# A nanobody against the loops of a pentapeptide repeat protein

A phenylalanine flanked by tyrosines and glutamates marks this site, a cluster of loops on a pentapeptide repeat-containing protein from the Terrabacteria group. The binder is a 114-residue nanobody. All structures and binding outcomes here come from computation, and none is measured.

Target sequence: MTAEELLQRYAAGERDFSGVNLRGAKLQDAELRGINLNGADLSGADLSGADLSGYGYAQRIEPAYSDLSDANLRNANLSWANLEFVDFNRSDLSGADLSFANCEGTYFNDSILIGADFTNVKGGYSLDGADTGFDMES

Starting nanobody: DVQLQESGGGLVQAGGSLRLSCAASGSISSFRSTGWWRQAPGKEREFVAAIFLGGRTELADSVKGRFTISIDSAENTLALQMNRLKPEDTAVYYCFAFGRVTYWGQGTQVTVSS

Predicted structure:
Amino acid sequence: MTAEELLQRYAAGERDFSGVNLRGAKLQDAELRGINLNGADLSGADLSGADLSGYGYAQRIEPAYSDLSDANLRNANLSWANLEFVDFNRSDLSGADLSFANCEGTYFNDSILIGADFTNVKGGYSLDGADTGFDMES
Amino acid sequence: DVQLQESGGGLVQAGGSLRLSCAASGSISSFRSTGWWRQAPGKEREFVAAIFLGGRTELADSVKGRFTISIDSAENTLALQMNRLKPEDTAVYYCFAFGRVTYWGQGTQVTVSS
């Protein structure tokens, strides 16, 4: 699936893109709130500045999350992305650039984060069971 | 199956204070956000306050400066401190916890008499 196809189908109201191949996709500044990318291949994708956030309280709707769990995000660019209420549980984010991202309410549980860049990440997020590659006792 | 139980509601005169509590059957600190909504008779449910995973809080404009939200991790409870109450704060207050789904309490009545 190309980035252009994804964006057209999303704009048409589609939200379930589980398992799609978006390797290396150019999705800079994409508006993808509430998307389901469970199990997708986003390795090497450029999602810089994208809005992948779930829905919060300002829209008078119950909060909901965006699903990027069980996904391949190796070396993906997520810098400056809005990742509020995103689920990355069990995803591979090795080498991903998360610098300056909004990670309020973001789950990284049981994910692989070896070499991921968390420089200036905002918000409170969960790393329960995540592999950062660091010895936190040193 | 998270269960939420509100307490602390009641009747209070305008200008008074109440403290609501919400006890959770699961770890309240594991949710993406927890907070309070309210519903007055004949009106739509409206957002009151939330506390996020990292401790940031958000309050509706109508309650800013009067209400405070907090988590007591030791008691595994969410609290809403309500000061300078007004008759328009009269509602059923529901606590919520948002993880993979949203869990709701059964609600507690707050009545503010003029």
């Amino acid at each position: 699936m190309t980035a252009e196809e994804l964006l057209q189908r999303y704009a048409a109201g589609e939200r379930d893109f589980s398992g799609v191949n978006l390797r290396g996709a150019k999705l800079q500044d994409a508006e993808l709130r509430g998307i389901n990318l469970n199990g997708a291949d986003l390795s090497g994708a450029d999602l810089s500045g994208a809005d992948l956030s779930g829905y919060g309280y300002a829209q008078r709707i119950e909060p909901a999350y965006s699903d990027l769990s069980d996904a391949n995000l190796r070396n993906a660019n997520l810098s400056w992305a809005n990742l509020e209420f995103v689920d990355f549980n069990r995803s591979d984010l090795s080498g991903a650039d998360l610098s300056f991202a909004n990670c309020e309410g973001t789950y990284f549980n049981d994910s692989i984060l070896i070499g991921a860049d968390f420089t200036n990440v905002k918000g409170g997020y969960s790393l329960d069971g995540a592999d950062t590659g660091f010895d936190m006792e040193s | 199956d998270v269960q939420l139980q509100e307490s602390g509601g009641g009747l209070v005169q305008a200008g008074g204070s109440l403290r609501l509590s919400c006890a959770a059957s699961g770890s309240i600190s594991s949710f993406r956000s927890t907070g309070w909504w309210r519903q007055a008779p004949g009106k739509e449910r409206e957002f009151v306050a939330a506390i996020f995973l990292g401790g940031r809080t958000e309050l509706a404009d109508s309650v800013k400066g009067r209400f405070t939200i907090s988590i007591d991790s030791a008691e595994n409870t969410l609290a809403l401190q309500m000061n300078r109450l007004k008759p328009e704060d009269t509602a059923v207050y529901y606590c919520f916890a948002f993880g993979r789904v949203t869990y709701w309490g059964q609600g507690t009545q707050v009545t503010v008499s003029s």

Numbering is sequential along each chain and follows no antibody scheme. Mutations are always in the binder, and each variant is compared with its parent, the best design up to that point.

## CDR2 and the edge of the site

Introducing F52->P + R56->P into the binder sharply decreases its predicted affinity. In the parent, binder F52 rests against target Y57, F85 and E104, while binder R56 forms salt bridges with target E84 and E104. The variant has no reliable pose. Two prolines remove a ring and a charge and may also distort CDR2.

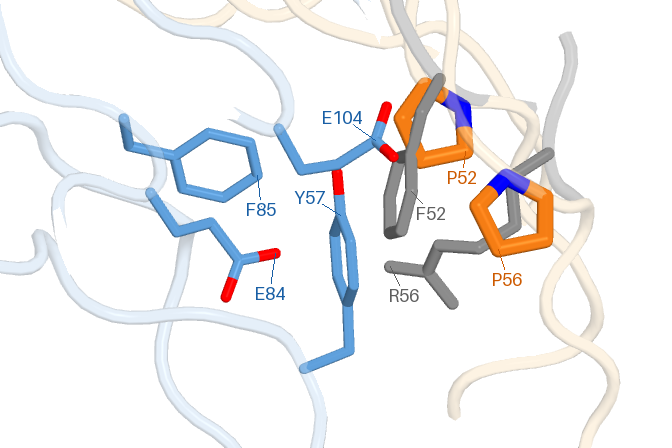
F52->P + R56->P near target Y57, E84, F85 and E104, with old side chains gray, new ones orange and target residues blue. Here and below, any dashes link polar atoms that lie close in one sampled model; a bond that most other predictions lack is treated as absent in the text.

Relative to the parent, L53->M + G99->N weakens the predicted association. Binder L53 lies across target G105, G124, Y125 and S126, whereas G99 in CDR3 only grazes target Y107. The variant cannot be placed with confidence, and this comparison does not separate the two mutations.

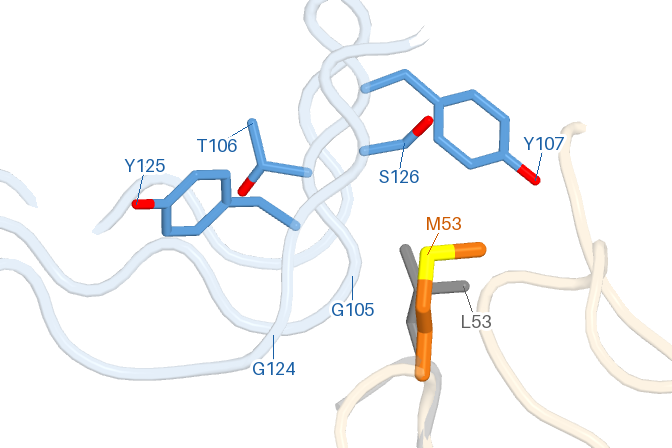
L53->M beside target G105, Y107 and G124 to S126.

Comparing G54->T + E58->Y with the parent gives the parent a large predicted advantage. Both CDR2 positions are peripheral: G54 brushes target E104 and G124, and E58 brushes target Y57. No dependable pose emerges. Such light contacts explain little, although a branched threonine may fit poorly in place of glycine.

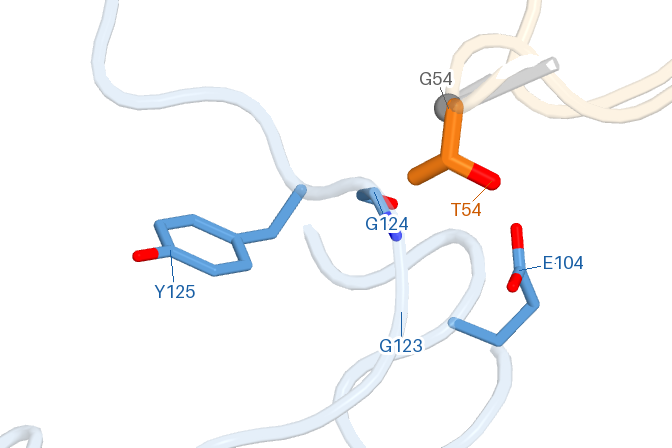
G54->T near target E104, G123, G124 and Y125.

## The patch around target P63 and F85

For S33->W, predicted binding holds about level. In CDR1, the serine hydrogen-bonds to target Y57; the tryptophan gives up that bond, stays against Y57 and reaches target P63 and F85. Binder F96 shifts from target Y57 to P63, binder R100 meets target Y65, and binder W37 leaves target R60. Gains and losses appear to cancel, and the parent is kept.

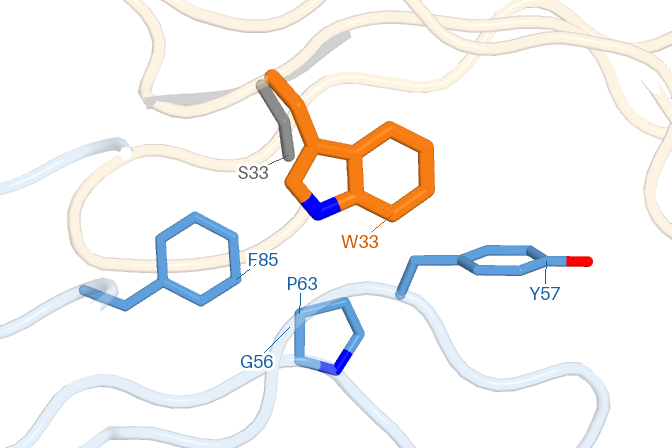
S33->W among target G56, Y57, P63 and F85.

When F98->G is introduced, predicted binding is greatly weakened. This CDR3 phenylalanine covers target P63, A64, Y65 and F85, and without it the binder has no convincing placement. Glycine probably leaves a cavity over this largely nonpolar patch and may loosen the loop as well.

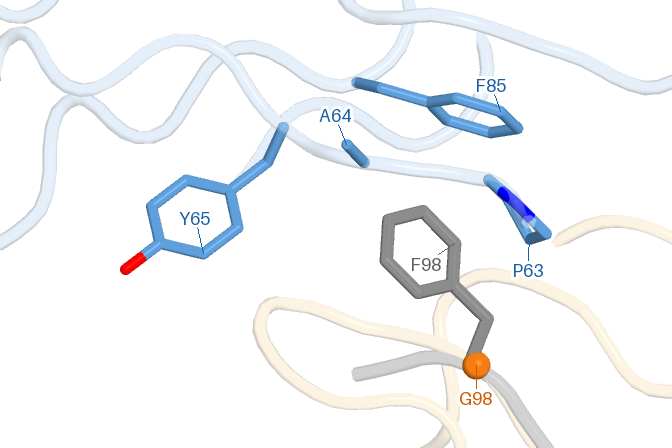
F98->G facing target P63, A64, Y65 and F85.

Introducing R56->Y + F98->I + G99->M greatly lowers the predicted affinity, and the pose becomes uncertain. The variant removes the charge that pairs with target E84 and E104, replaces the ring over target P63 and F85, and adds bulk near target Y107. Any of these could contribute.

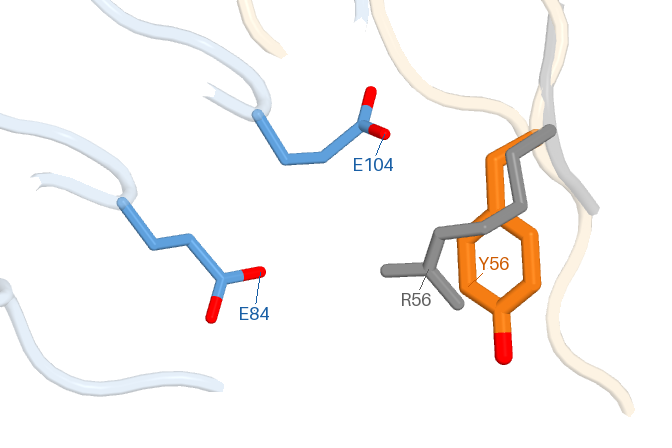
R56->Y near target E84 and E104.

Relative to the parent, S30->Y + R56->K + T102->V markedly weakens the modelled association. In the parent, binder S30 hydrogen-bonds through its backbone to target Y107, and T102 skims target E62 and P63. Lysine preserves the positive charge that faces target E84 and E104, yet no trustworthy pose results. The cause remains unassigned.

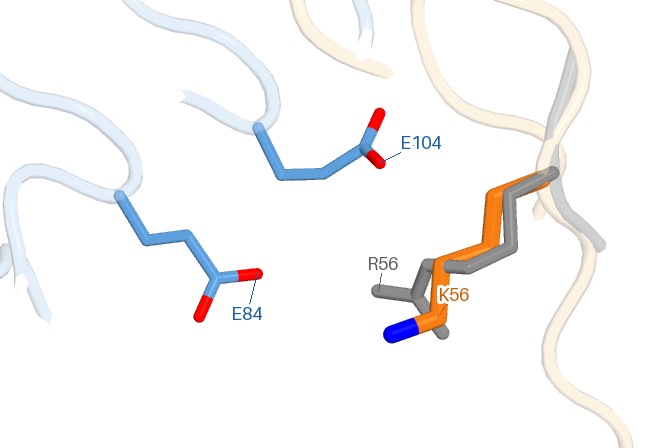
R56->K near target E84 and E104.

Between R32->Q and the parent, the prediction strongly favors the parent. Binder R32 lies along target Y65, F85, G105 and Y107, hydrogen-bonds to the backbone of target V86 and G105, and uses its own backbone to bond with Y107. Glutamine yields no credible pose. Being shorter and neutral, it probably cannot span the aromatic surface and reach both backbone sites.

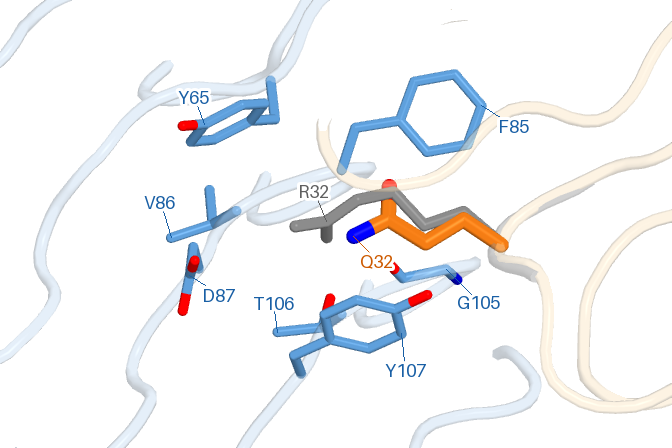
R32->Q amid target Y65, F85, V86, G105 and Y107.

With S33->M + T102->V, predicted binding improves. Binder M33 exchanges the serine's contacts with target Y57 for packing against target P63 and F85, and V102 settles onto P63, which threonine hardly reached. Binder A50 and F96 lose target Y57, and binder W37 loses target R60. Better nonpolar coverage of the patch plausibly outweighs these losses, though neither mutation is isolated. Both are carried forward.

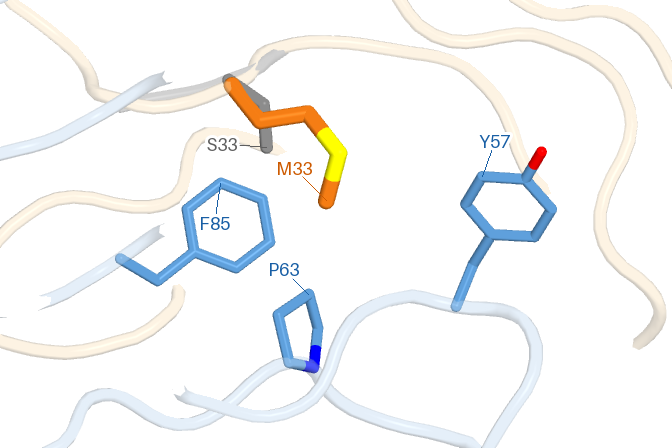
S33->M beside target Y57, P63 and F85.

When F31->I is introduced into this new parent, predicted binding falls steeply and the pose is no longer reliable. Binder F31 makes only glancing contact with target Y107, so its contacts do not account for the loss. The ring may instead support the shape of CDR1.

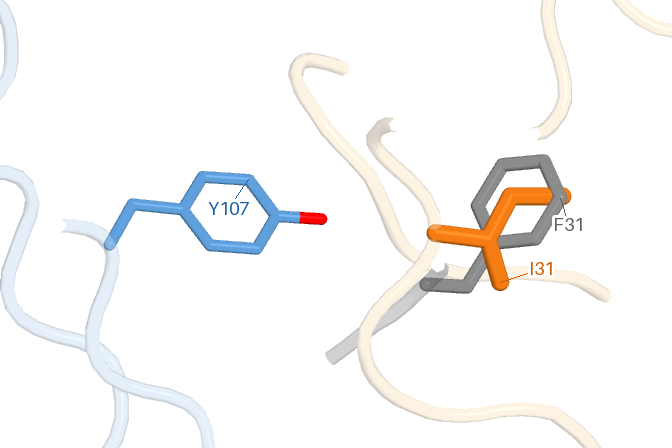
F31->I near target Y107.

Introducing M33->R decreases the predicted affinity by a wide margin. Methionine sits against target P63 and F85, whereas the arginine variant has no well-defined pose. Serine, tryptophan and methionine are all accommodated here, which suggests that the difficulty is a charge pressed against a nonpolar surface.

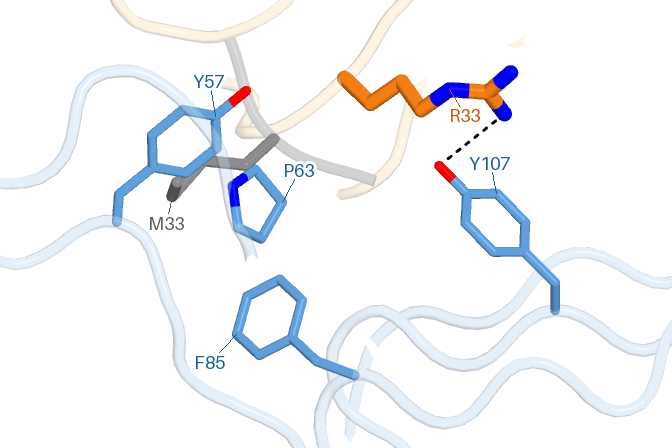
M33->R with target Y57, P63, F85 and Y107.

## The rim at target E104 and Y107

Relative to the parent, L53->M strengthens the predicted association and is carried forward. Methionine keeps the leucine's contacts, which in this parent are target G105, Y107, G124, Y125 and S126, and its backbone gains a hydrogen bond to target E104. Two salt bridges disappear, binder R32 with target D87 and binder R56 with target E104. The flexible side chain may let CDR2 seat more closely. The earlier loss with L53->M + G99->N therefore probably reflects G99->N or the different parent.

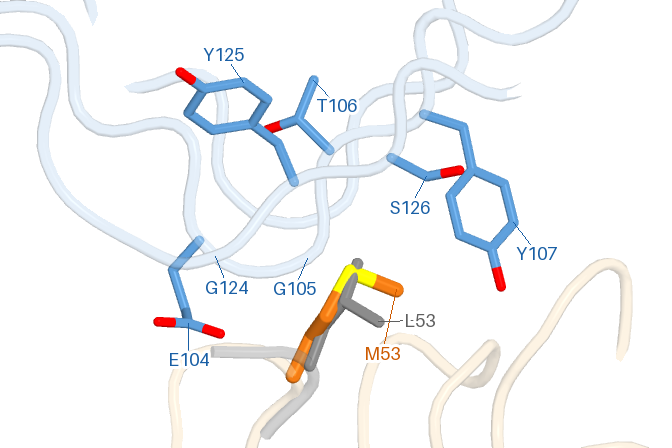
L53->M against target E104, G105, Y107 and G124 to S126.

R56->S against the parent is roughly a tie in predicted binding. Serine loses the remaining salt bridge, to target E84, and only skirts target E104; binder W104 also loses its hydrogen bond to target E62. The salt bridge thus seems dispensable in this background, which cautions against blaming earlier losses on the charge at position 56. The parent is retained.

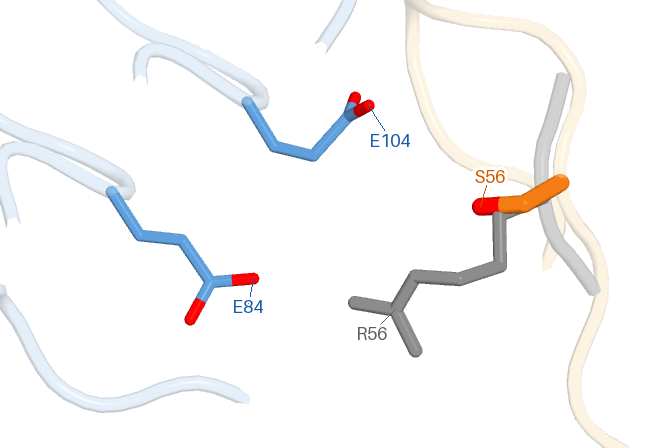
R56->S near target E84 and E104.

For F31->W + E58->K + G99->I, predicted binding worsens considerably, with no secure pose. In this parent, binder E58 both lies against and hydrogen-bonds to target Y57, and lysine reverses its charge. The other two mutations enlarge residues at the fringe of target Y107. Their separate effects are unknown.

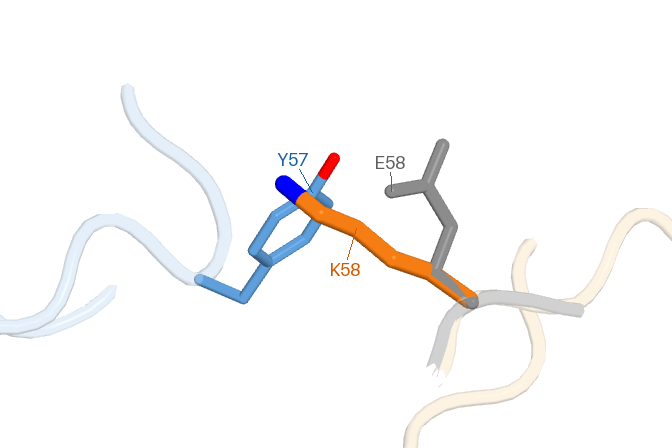
E58->K beside target Y57.

When S30->F + R32->Q + F98->I is introduced, modelled binding is severely weakened and the placement is again doubtful. The variant alters the residue whose backbone bonds to target Y107, along with two side chains that cover target Y65 and F85. R32->Q is very costly alone in the starting design and may be enough to explain this result.

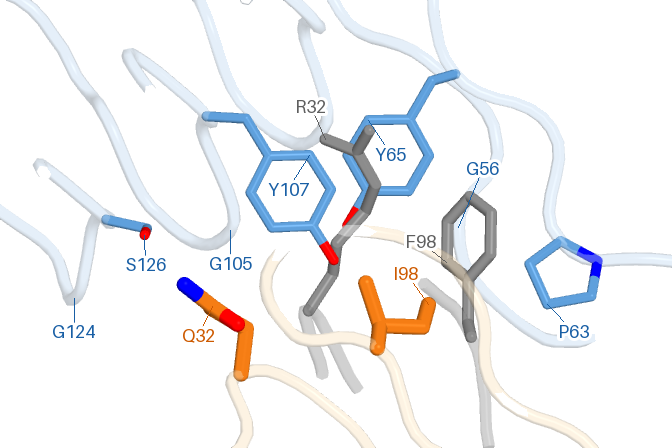
R32->Q + F98->I with target P63, Y65, G105 and Y107.

Introducing S30->V + F52->L + G54->A increases the predicted affinity. Binder V30 preserves the backbone hydrogen bond to target Y107, and L52 keeps target F85 and E104 while releasing Y57. Binder A54 retains the glycine's backbone bond to target E104 and adds contact with G123. Elsewhere, binder W37 gains target R60, I61 and E62, while binder R32 loses target Y65, M53 loses target Y107, and E58 loses its hydrogen bond to target Y57. A modest reseating may underlie the gain, which cannot be credited to one mutation. All three are carried forward.

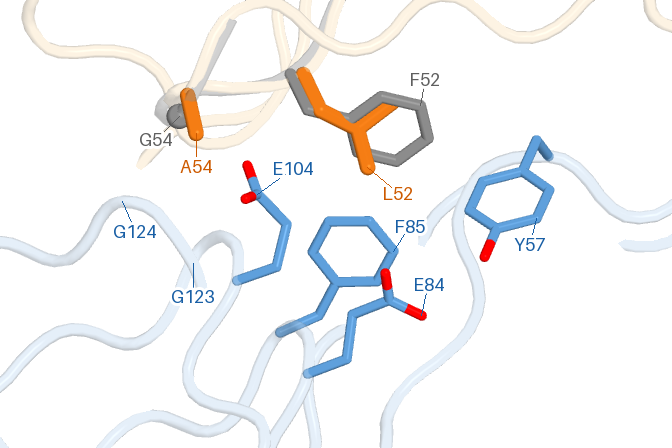
F52->L + G54->A near target Y57, F85, E104 and G123.

Relative to the parent, F31->L + E58->R + R100->Y greatly weakens the predicted association. Binder R100 rests on target Y107 but lies near the like charge of target R90, so tyrosine might be expected to relieve repulsion. With no reliable pose, any such benefit is hidden. Losing the F31 ring again, or reversing the charge beside target Y57, may dominate.

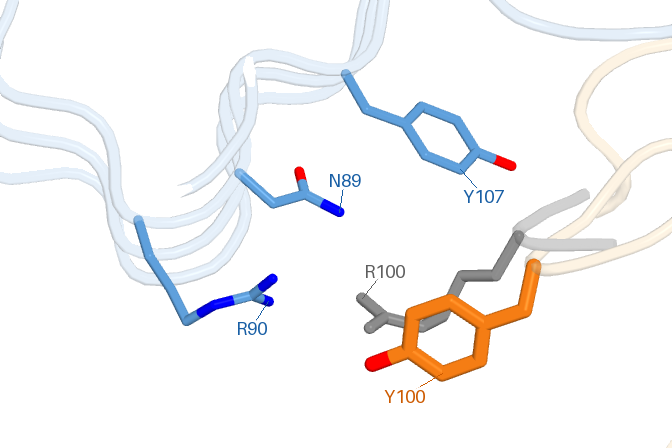
R100->Y near target N89, R90 and Y107.

## The interface as a whole

The best design carries S30->V + S33->M + F52->L + L53->M + G54->A + T102->V. It is predicted to bind far better than the starting nanobody, with moderate confidence in the modelled interface.

Final nanobody: DVQLQESGGGLVQAGGSLRLSCAASGSISVFRMTGWWRQAPGKEREFVAAILMAGRTELADSVKGRFTISIDSAENTLALQMNRLKPEDTAVYYCFAFGRVVYWGQGTQVTVSS

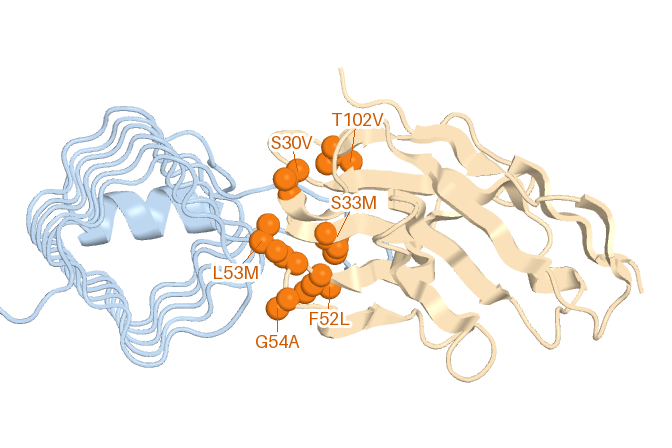
The final complex, with the target pale blue, the binder pale orange and side chains that differ from the start as orange spheres.

The predictions favor nonpolar coverage of target P63 and F85, supplied by binder F98 and supported by M33, L52, F96 and V102. They also favor arginine at binder position 32, long enough to lie across target F85 and Y107 while hydrogen-bonding to the backbone of V86 and G105. Binder F31 is worth keeping despite its sparse contacts.

At the rim, the favored arrangement uses backbone hydrogen bonds, from binder position 30 to target Y107 and from positions 53 and 54 to target E104, with a flexible methionine at 53 and a small residue at 54. The salt bridge from binder R56 appears optional.

The predictions argue against a positive charge at binder position 33, a shorter side chain at 32, and removal of the rings at 31 or 98. Prolines in CDR2, larger residues at 99 and replacements of E58 also warrant caution, although they appear only in combinations and their individual costs are unknown.